# A helical minibinder against a protein adenylyltransferase

The target is a protein adenylyltransferase, or possibly one domain of it.

Target sequence: MTSRDEILDLLKSIKSDLTSRYKVRSIGLFGSFARMEGRTDSDVDLLVDFCEGADLFDLIELSDYPEEKIGRHVDLATPRAHRPEIRDGIYRDVVYA

Starting binder, 83 residues: SGVEKDLVEIIDKAVPIAGFDEERYQEFLNLMDRFLARYGDKFTDKELLHIFVRRVKKVLKAFGISKETIEEAEREMLKVANN

Here is the predicted structure of the unmutated complex.
Amino acid sequence: MTSRDEILDLLKSIKSDLTSRYKVRSIGLFGSFARMEGRTDSDVDLLVDFCEGADLFDLIELSDYPEEKIGRHVDLATPRAHRPEIRDGIYRDVVYA
Amino acid sequence: SGVEKDLVEIIDKAVPIAGFDEERYQEFLNLMDRFLARYGDKFTDKELLHIFVRRVKKVLKAFGISKETIEEAEREMLKVANN
Repeated sequence: MTSRDEILDLLKSIKSDLTSRYKVRSIGLFGSFARMEGRTDSDVDLLVDFCEGADLFDLIELSDYPEEKIGRHVDLATPRAHRPEIRDGIYRDVVYA
Repeated sequence: SGVEKDLVEIIDKAVPIAGFDEERYQEFLNLMDRFLARYGDKFTDKELLHIFVRRVKKVLKAFGISKETIEEAEREMLKVANN
């Protein structure tokens, strides 16, 4: 699992589970893999927007699921938690599944 | 209980270092409550404390807290978990 398109295809394939089991409203790829600069040792950066009512427990339980499916370390980011200046950089790169 | 008291202490270390307010603090208490409800009878107290430290780190990272601040928070949380 080493390319942007392979990661996006995987995310699309599990999207119904993300929505129904993990309260995910939308999910996107950002960072090095979204820019097609990912290396074999790069983490996968995912931007997750949650449905209303999701809490920190939901966020953590979700974080383990993509790692299992992708076979790589995953760093989650959520727009509700980030300061505006950080969000601009993430949104510039993001590719939604 | 003893483990719950230590988990609260872990939150008490991490939240101020991360610069979070009272509303965020309450979110971490909710995380602790759900963590204990799901995993409290599945691990030893020491295991629960270390798993919880790792979970708090994941939350800090997801919120965009700097690596340096997360490392500071981790050092303080581990003083509780290793005690």

The site centers on a helical stretch of the target that presents the nonpolar residues Leu56, Phe57, Leu59 and Ile60, bordered by the acidic Asp55, Asp58, Glu61 and Asp64. Alongside runs a strand, Asp75 to Ala77, leading into a loop that carries Thr78, Arg80, His82 and Arg83. The binder covers this surface mainly with its second and third helices.

All structures and outcomes here are computed predictions, and no binding has been measured. Each step mutates the best design so far and is judged against it.

## Around the target's central helix

Step 1 makes L31K in the binder's second helix, where Leu31 rests against the target's Leu56 and Phe57. The mutation is predicted to be very harmful. No reliable bound arrangement emerges, so the lysine's contacts are unknown. The likely cost is that of burying a charge against nonpolar side chains, which cannot replace the water it gives up.

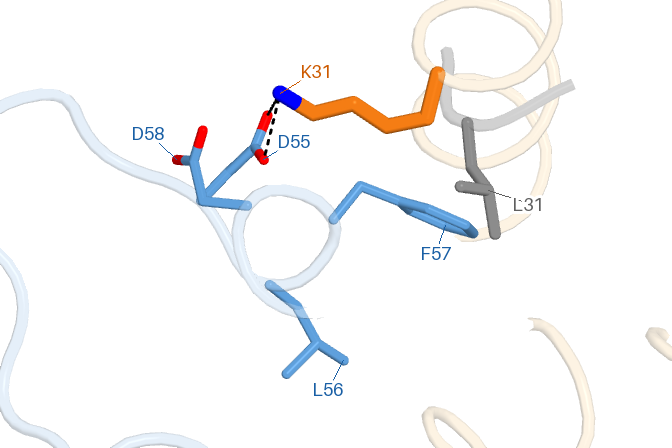
L31K beside the target's Asp55, Leu56, Phe57 and Asp58, with the old side chain in gray, the new one in orange and target residues in blue. In every panel, a dashed line is a polar contact in that particular model; some don't hold up in repeat predictions, and the text doesn't count them.

Step 2, R55S, changes a third-helix arginine that lies against the target's Ile60 and forms a salt bridge with its Glu61. Predicted binding is stronger, and the mutation is carried forward. Ser55 keeps the Ile60 contact without the salt bridge. The contacts alone do not explain the gain, though holding a long side chain in place may cost more than this ion pair returns.

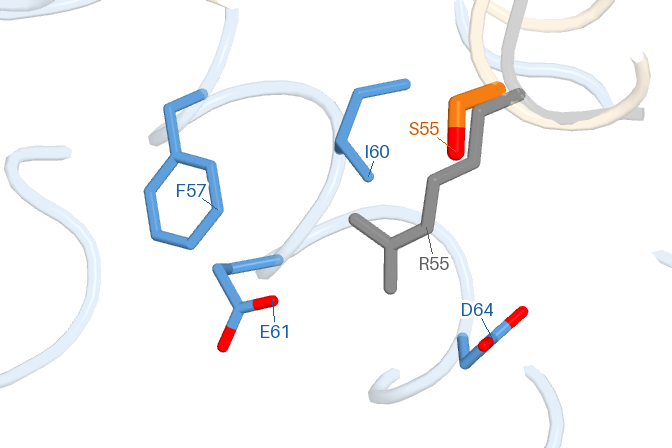
R55S with the target's Phe57, Ile60, Glu61 and Asp64.

Step 3 pairs F28L with L31F. The binder's Phe28 and Leu31 both touch the target's Leu56, and Leu31 also meets its Phe57. The exchange is expected to hurt and is dropped. Both new residues keep those partners, and Phe31 also reaches the target's Ile60, but the binder's Tyr39 leaves Phe57. Moving the ring may disturb the local fit, although this step cannot divide the blame.

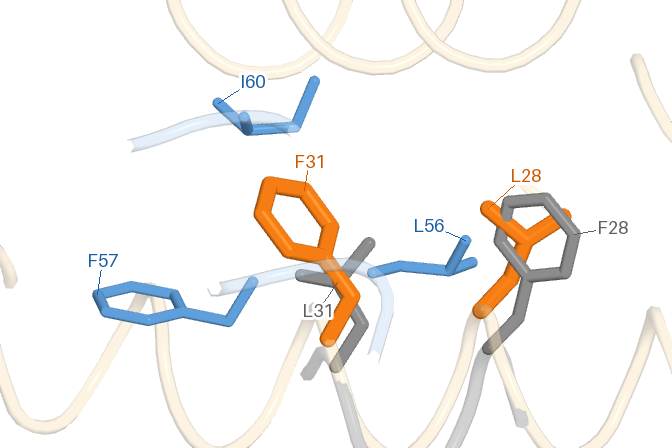
L31F and F28L against the target's Leu56, Phe57 and Ile60.

## The charged rim

Step 4 is R34K. The binder's Arg34 lies against the target's Asp55 and Phe57, forms salt bridges with Asp55 and Asp58, and sits near the like charge of the target's Lys23. The mutation is predicted to be harmless, but brings no gain and is not kept. Lys34 retains the packing and the Asp55 bridge. Losing the Asp58 bridge may be offset by less repulsion from Lys23.

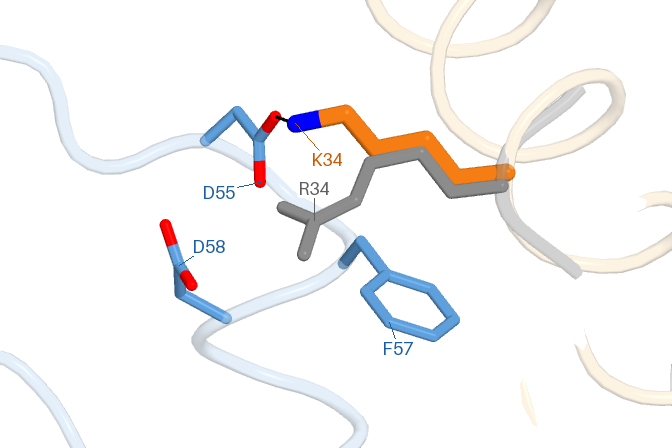
R34K with the target's Asp55, Phe57 and Asp58.

Step 5 combines R38E and K61Y. The binder's Arg38 touches the target's Phe57 and pairs with its Glu61, while the binder's Lys61 forms a salt bridge with the target's Asp75. Predicted binding is about the same, and neither mutation is retained. Glu38 still touches Phe57 and Tyr61 rests on Asp75, but both salt bridges are gone. Unless opposing effects cancel, these ion pairs seem to contribute little.

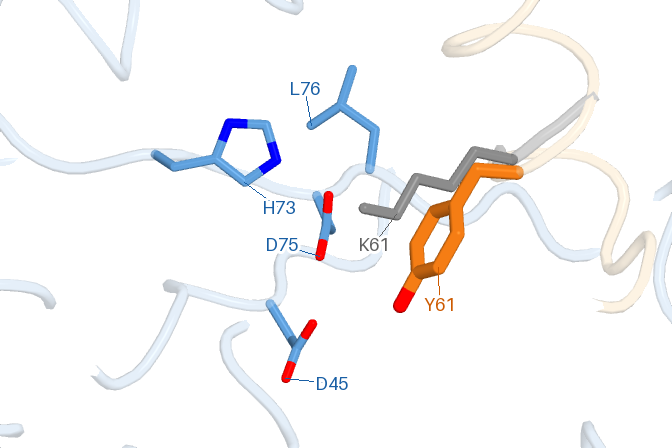
K61Y near the target's Asp45, His73, Asp75 and Leu76.

In step 6, K58A shortens a third-helix lysine that hydrogen-bonds to the target's Ser63 and pairs with its Asp64. The change is expected neither to help nor to hurt, so lysine stays. Ala58 only grazes the target's Leu59 and Ser63. The lysine's polar bonds probably do little more than repay the cost of displacing water.

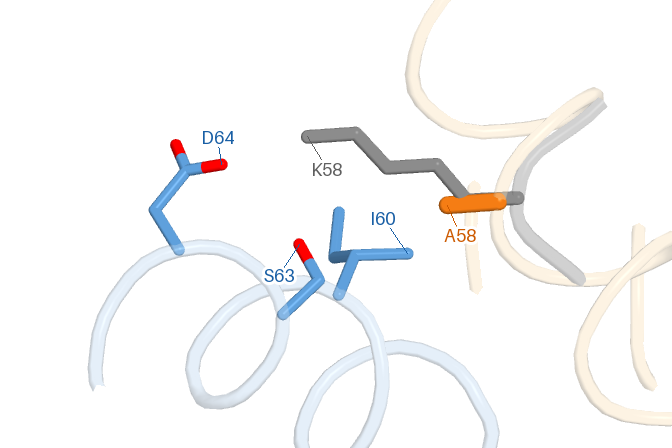
K58A with the target's Ile60, Ser63 and Asp64.

Step 7, R34W, replaces the binder arginine that lies on the target's Phe57 and bridges to its Asp55 and Asp58. This is predicted to destabilize the complex severely, and the binder can no longer be placed with confidence. Since lysine is tolerated here, the position plausibly needs a flexible, positive side chain, whereas tryptophan brings a broad, neutral ring to the aspartates.

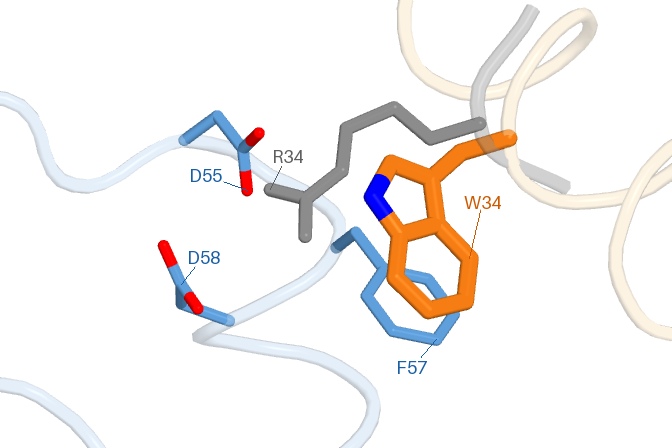
R34W beside the target's Asp55, Phe57 and Asp58.

Step 8 makes K58R and G64K. The binder's Lys58 bonds to the target's Ser63 and Asp64, and its Gly64, in the loop after the third helix, makes a backbone hydrogen bond to the target's His82. Predicted binding is far weaker. The binder docks differently, with Arg58 meeting the target's Asp55, Phe57 and Asp58, and Lys64 finding no lasting partner. Glycine may permit a turn that lysine disfavors, but neither mutation is tested alone.

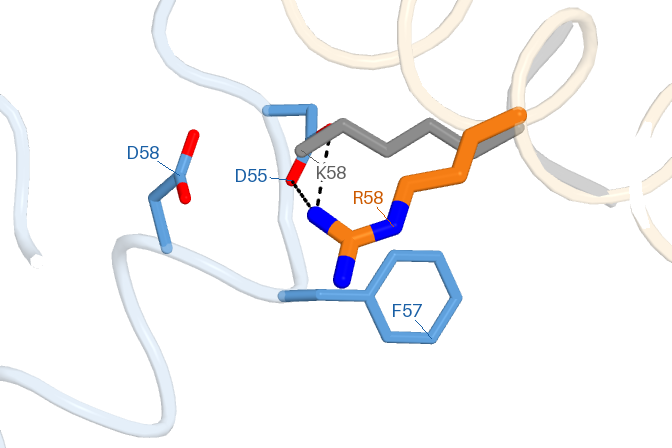
K58R with the target's Asp55, Phe57 and Asp58, the old binder superimposed on the new pose.

Step 9 introduces R38Q, where the binder's arginine touches the target's Phe57 and pairs with its Glu61. The mutation is predicted to be neutral and is not adopted. Gln38 keeps the Phe57 contact without the salt bridge. As with glutamate in step 5, the side chain's methylene stem seems to matter more than its charge.

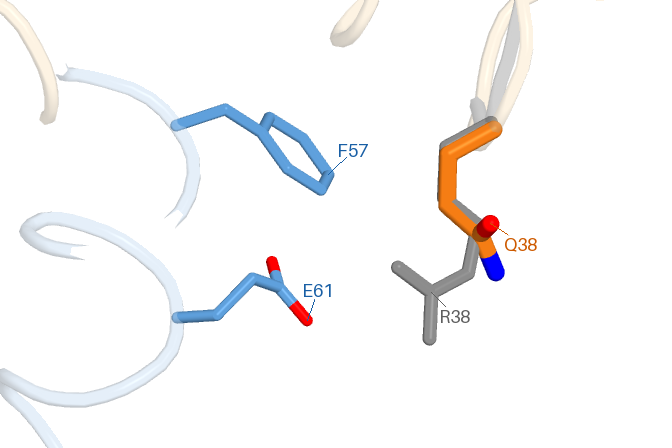
R38Q with the target's Phe57 and Glu61.

## Toward the target's His82 loop

Step 10 joins R24E and K58T. The binder's Arg24, in the second helix, just brushes the target's Ala81, while its Lys58 bonds to the target's Ser63 and Asp64. The pair is predicted to boost binding, and both mutations are carried forward.

Thr58 now rests on the target's Ile60, and Glu24 lightly touches the target's Arg80 and His82. Arg80 also gains a salt bridge with the binder's Glu27 and a contact with its Phe63, although the binder's Ala62 loses a backbone hydrogen bond to His82. Reversing a nearby positive charge may let Arg80 settle in, and threonine may add useful packing, but the two effects cannot be separated.

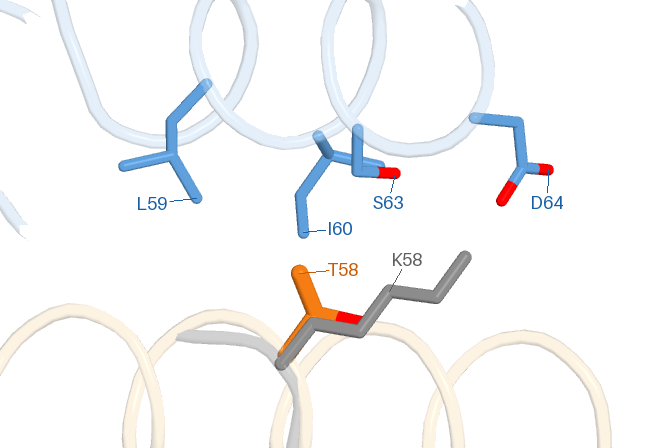
K58T among the target's Leu59, Ile60, Ser63 and Asp64.

Step 11 is F20Q, in the loop between the binder's first two helices, where Phe20 leans on the target's His82. The mutation is predicted to be helpful and is kept. Gln20 has no persistent contact with the target, but the binder's Ile17 gains a backbone hydrogen bond to the target's Arg83. The benefit may be indirect, with removal of the ring letting the first helix sit better against the target's loop.

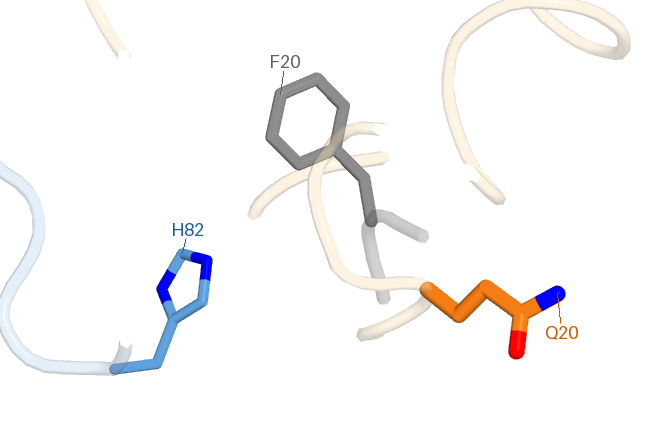
F20Q next to the target's His82.

## The face of the binder's first two helices

Step 12, R38V, returns to the binder arginine that contacts the target's Phe57 and Glu61. It is predicted to diminish binding. Val38 still touches Phe57 but makes no salt bridge, and the binder's Ile17 and Phe63 lose their respective contacts with the target's Arg83 and Arg80. Glutamine was tolerated earlier, so lost charge is an unlikely cause. Valine's short, β-branched shape, less suited to a helix, is a better candidate.

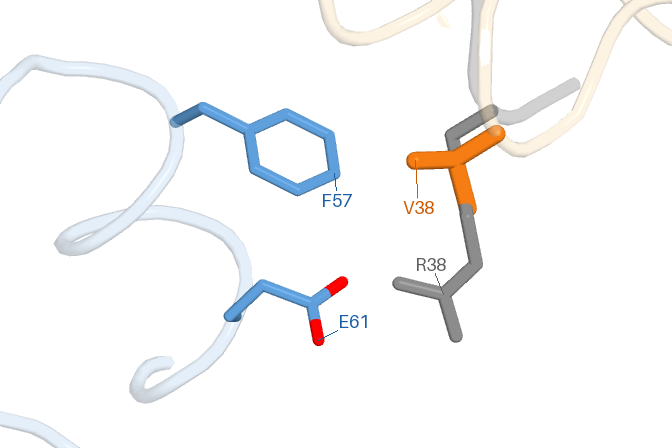
R38V with the target's Phe57 and Glu61.

Step 13 makes L31M and R34P. The binder's Leu31 sits on the target's Leu56 and Phe57, and its Arg34 engages the target's Asp55, Phe57 and Asp58. Together the mutations are expected to hurt badly, and no dependable docking is found. Proline removes the charge and lacks the amide hydrogen that a helix uses, making it a natural suspect, though methionine may contribute too.

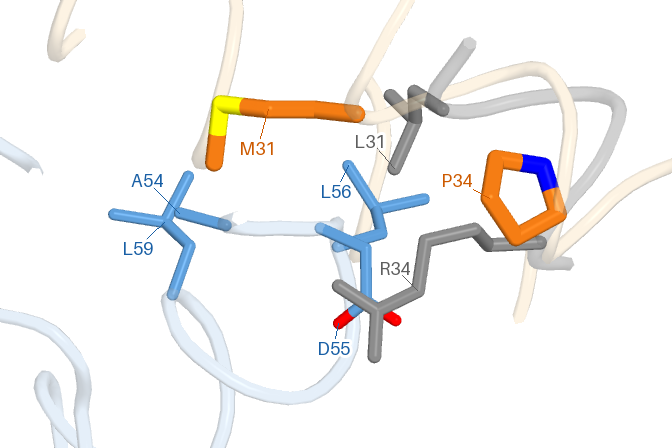
L31M and R34P with the target's Ala54, Asp55, Leu56 and Leu59, the old binder overlaid on the new pose.

Step 14 combines A18Q and F28G. Ala18, in the binder's first helix, makes a backbone hydrogen bond to the target's His82, and the binder's Phe28 lies against the target's Leu56. Predicted binding is weaker. Gln18 holds no steady contact and Gly28 scarcely reaches Leu56. Contacts along the target's loop also shift, with losses at Arg80 and Arg83 and new partners for His82. Lost packing and glycine's flexibility could be responsible, but so could the change at position 18.

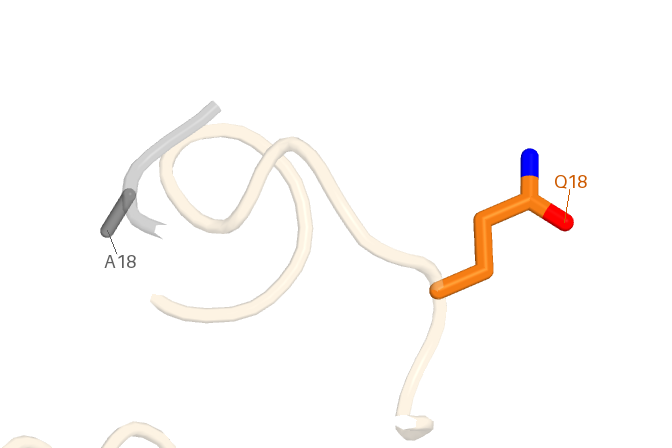
A18Q, with the old binder overlaid on the new pose and no target residue near enough to be drawn.

## Beside the target's Leu56, Leu59 and strand

Step 15 is A62T. Ala62, in the binder's third helix, touches the target's Leu59 and shares a backbone-to-backbone hydrogen bond with its Thr78. The mutation is predicted to destabilize the complex. Thr62 keeps both interactions and adds contact with the target's Leu76 and a backbone bond to its His82, while the binder's Ile17 loses its bond to the target's Arg83. The extra bulk probably nudges the binder out of its preferred position.

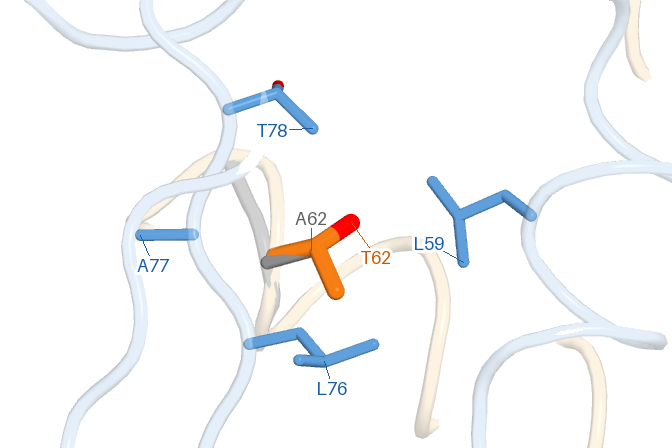
A62T with the target's Leu59, Leu76, Ala77 and Thr78.

Step 16, A62F, replaces the same alanine beside the target's Leu59 and Thr78. It is predicted to diminish binding sharply. Phe62 keeps the Thr78 backbone bond and touches the target's Phe50, Leu59, Leu76, Ala77 and Thr78. Elsewhere, the binder's Tyr39 leaves the target's Phe57 and Glu61, and the binder's Ile17 again loses its bond. The ring seems to act as a wedge, gaining local contact at the expense of the wider interface.

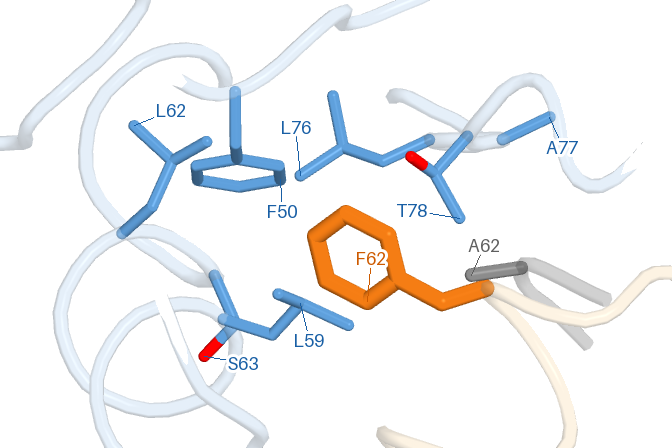
A62F among the target's Phe50, Leu59, Leu62, Ser63, Leu76, Ala77 and Thr78.

Step 17 makes F28L alone, where the binder's ring rests on the target's Leu56. The change is expected to hurt. Leu28 still touches Leu56, but the binder's Glu24 and Phe63 part from the target's Arg80, and the binder's Ile17 from the target's Arg83. Every variant lacking Phe28 fares worse, which suggests that the ring helps position the binder against the target's loop.

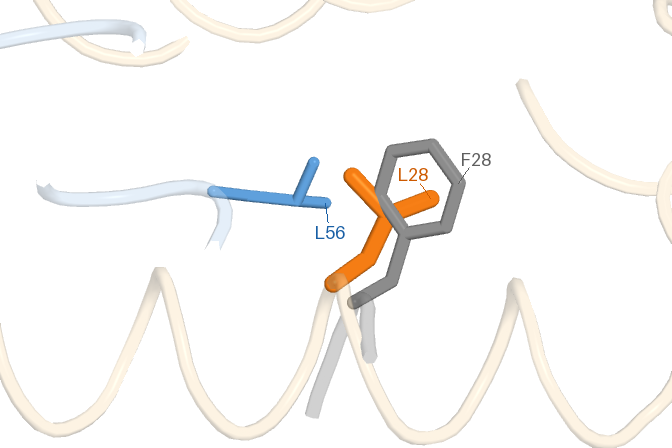
F28L against the target's Leu56.

Step 18 tries A62L at the binder alanine that touches the target's Leu59 and bonds to its Thr78. The mutation is predicted to be very harmful. Leu62 keeps the backbone bond and presses on the target's Leu59, Leu76, Ala77 and Thr78, while the binder's Ile17 loses its bond to the target's Arg83. As with threonine and phenylalanine, the added contacts probably reflect crowding.

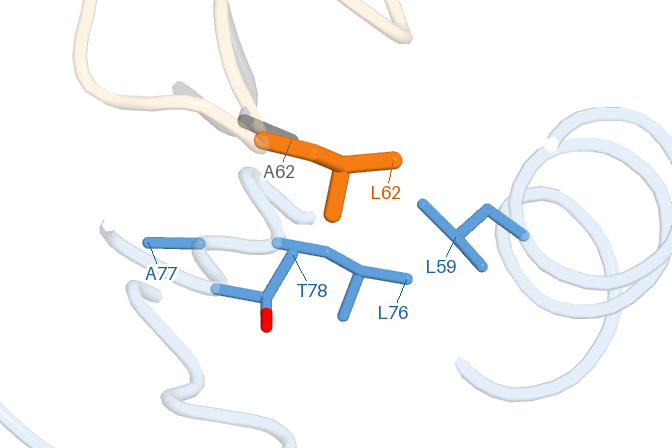
A62L with the target's Leu59, Leu76, Ala77 and Thr78.

## The interface as a whole

The best design overall is that of step 11, carrying F20Q, R24E, R55S and K58T. Its predicted binding is far stronger than that of the starting design, and its interface is modelled with confidence.

Final sequence: SGVEKDLVEIIDKAVPIAGQDEEEYQEFLNLMDRFLARYGDKFTDKELLHIFVRSVKTVLKAFGISKETIEEAEREMLKVANN

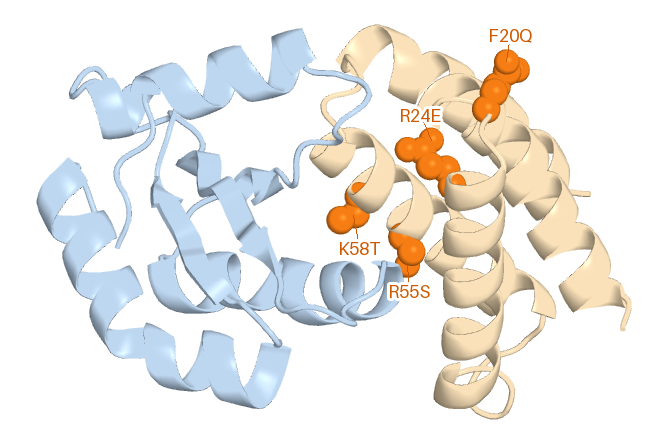
The whole final complex, with the target in pale blue, the binder in pale orange and the side chains that differ from the start as orange spheres.

The predictions favor a binder that covers the target's Leu56, Phe57, Leu59 and Ile60 with well-fitted nonpolar side chains. That means phenylalanine at binder position 28, leucine at 31, and a residue as small as alanine at 62, where the two backbones meet. The binder's Tyr39, Val59 and Phe63 complete this surface, though they are not varied here. Position 34 favors arginine or lysine, facing the target's Asp55 and Asp58.

Salt bridges elsewhere on the acidic rim appear dispensable. Binder position 38 accepts long polar side chains, serine is preferred to arginine at 55, and threonine at 58 does well together with glutamate at 24, which pairs with the target's Arg80 in the final design. Glutamine is preferred to phenylalanine at 20, near the backbone bonds to the target's His82 and Arg83.

The predictions argue against a charge at binder position 31, tryptophan at 34, valine at 38, a smaller residue at 28 and a larger one at 62. Proline at 34 and replacement of Gly64 also look risky, although each is seen only alongside another mutation. Overall, they favor side chains that let the whole binder sit well on the target over those that merely add local contacts.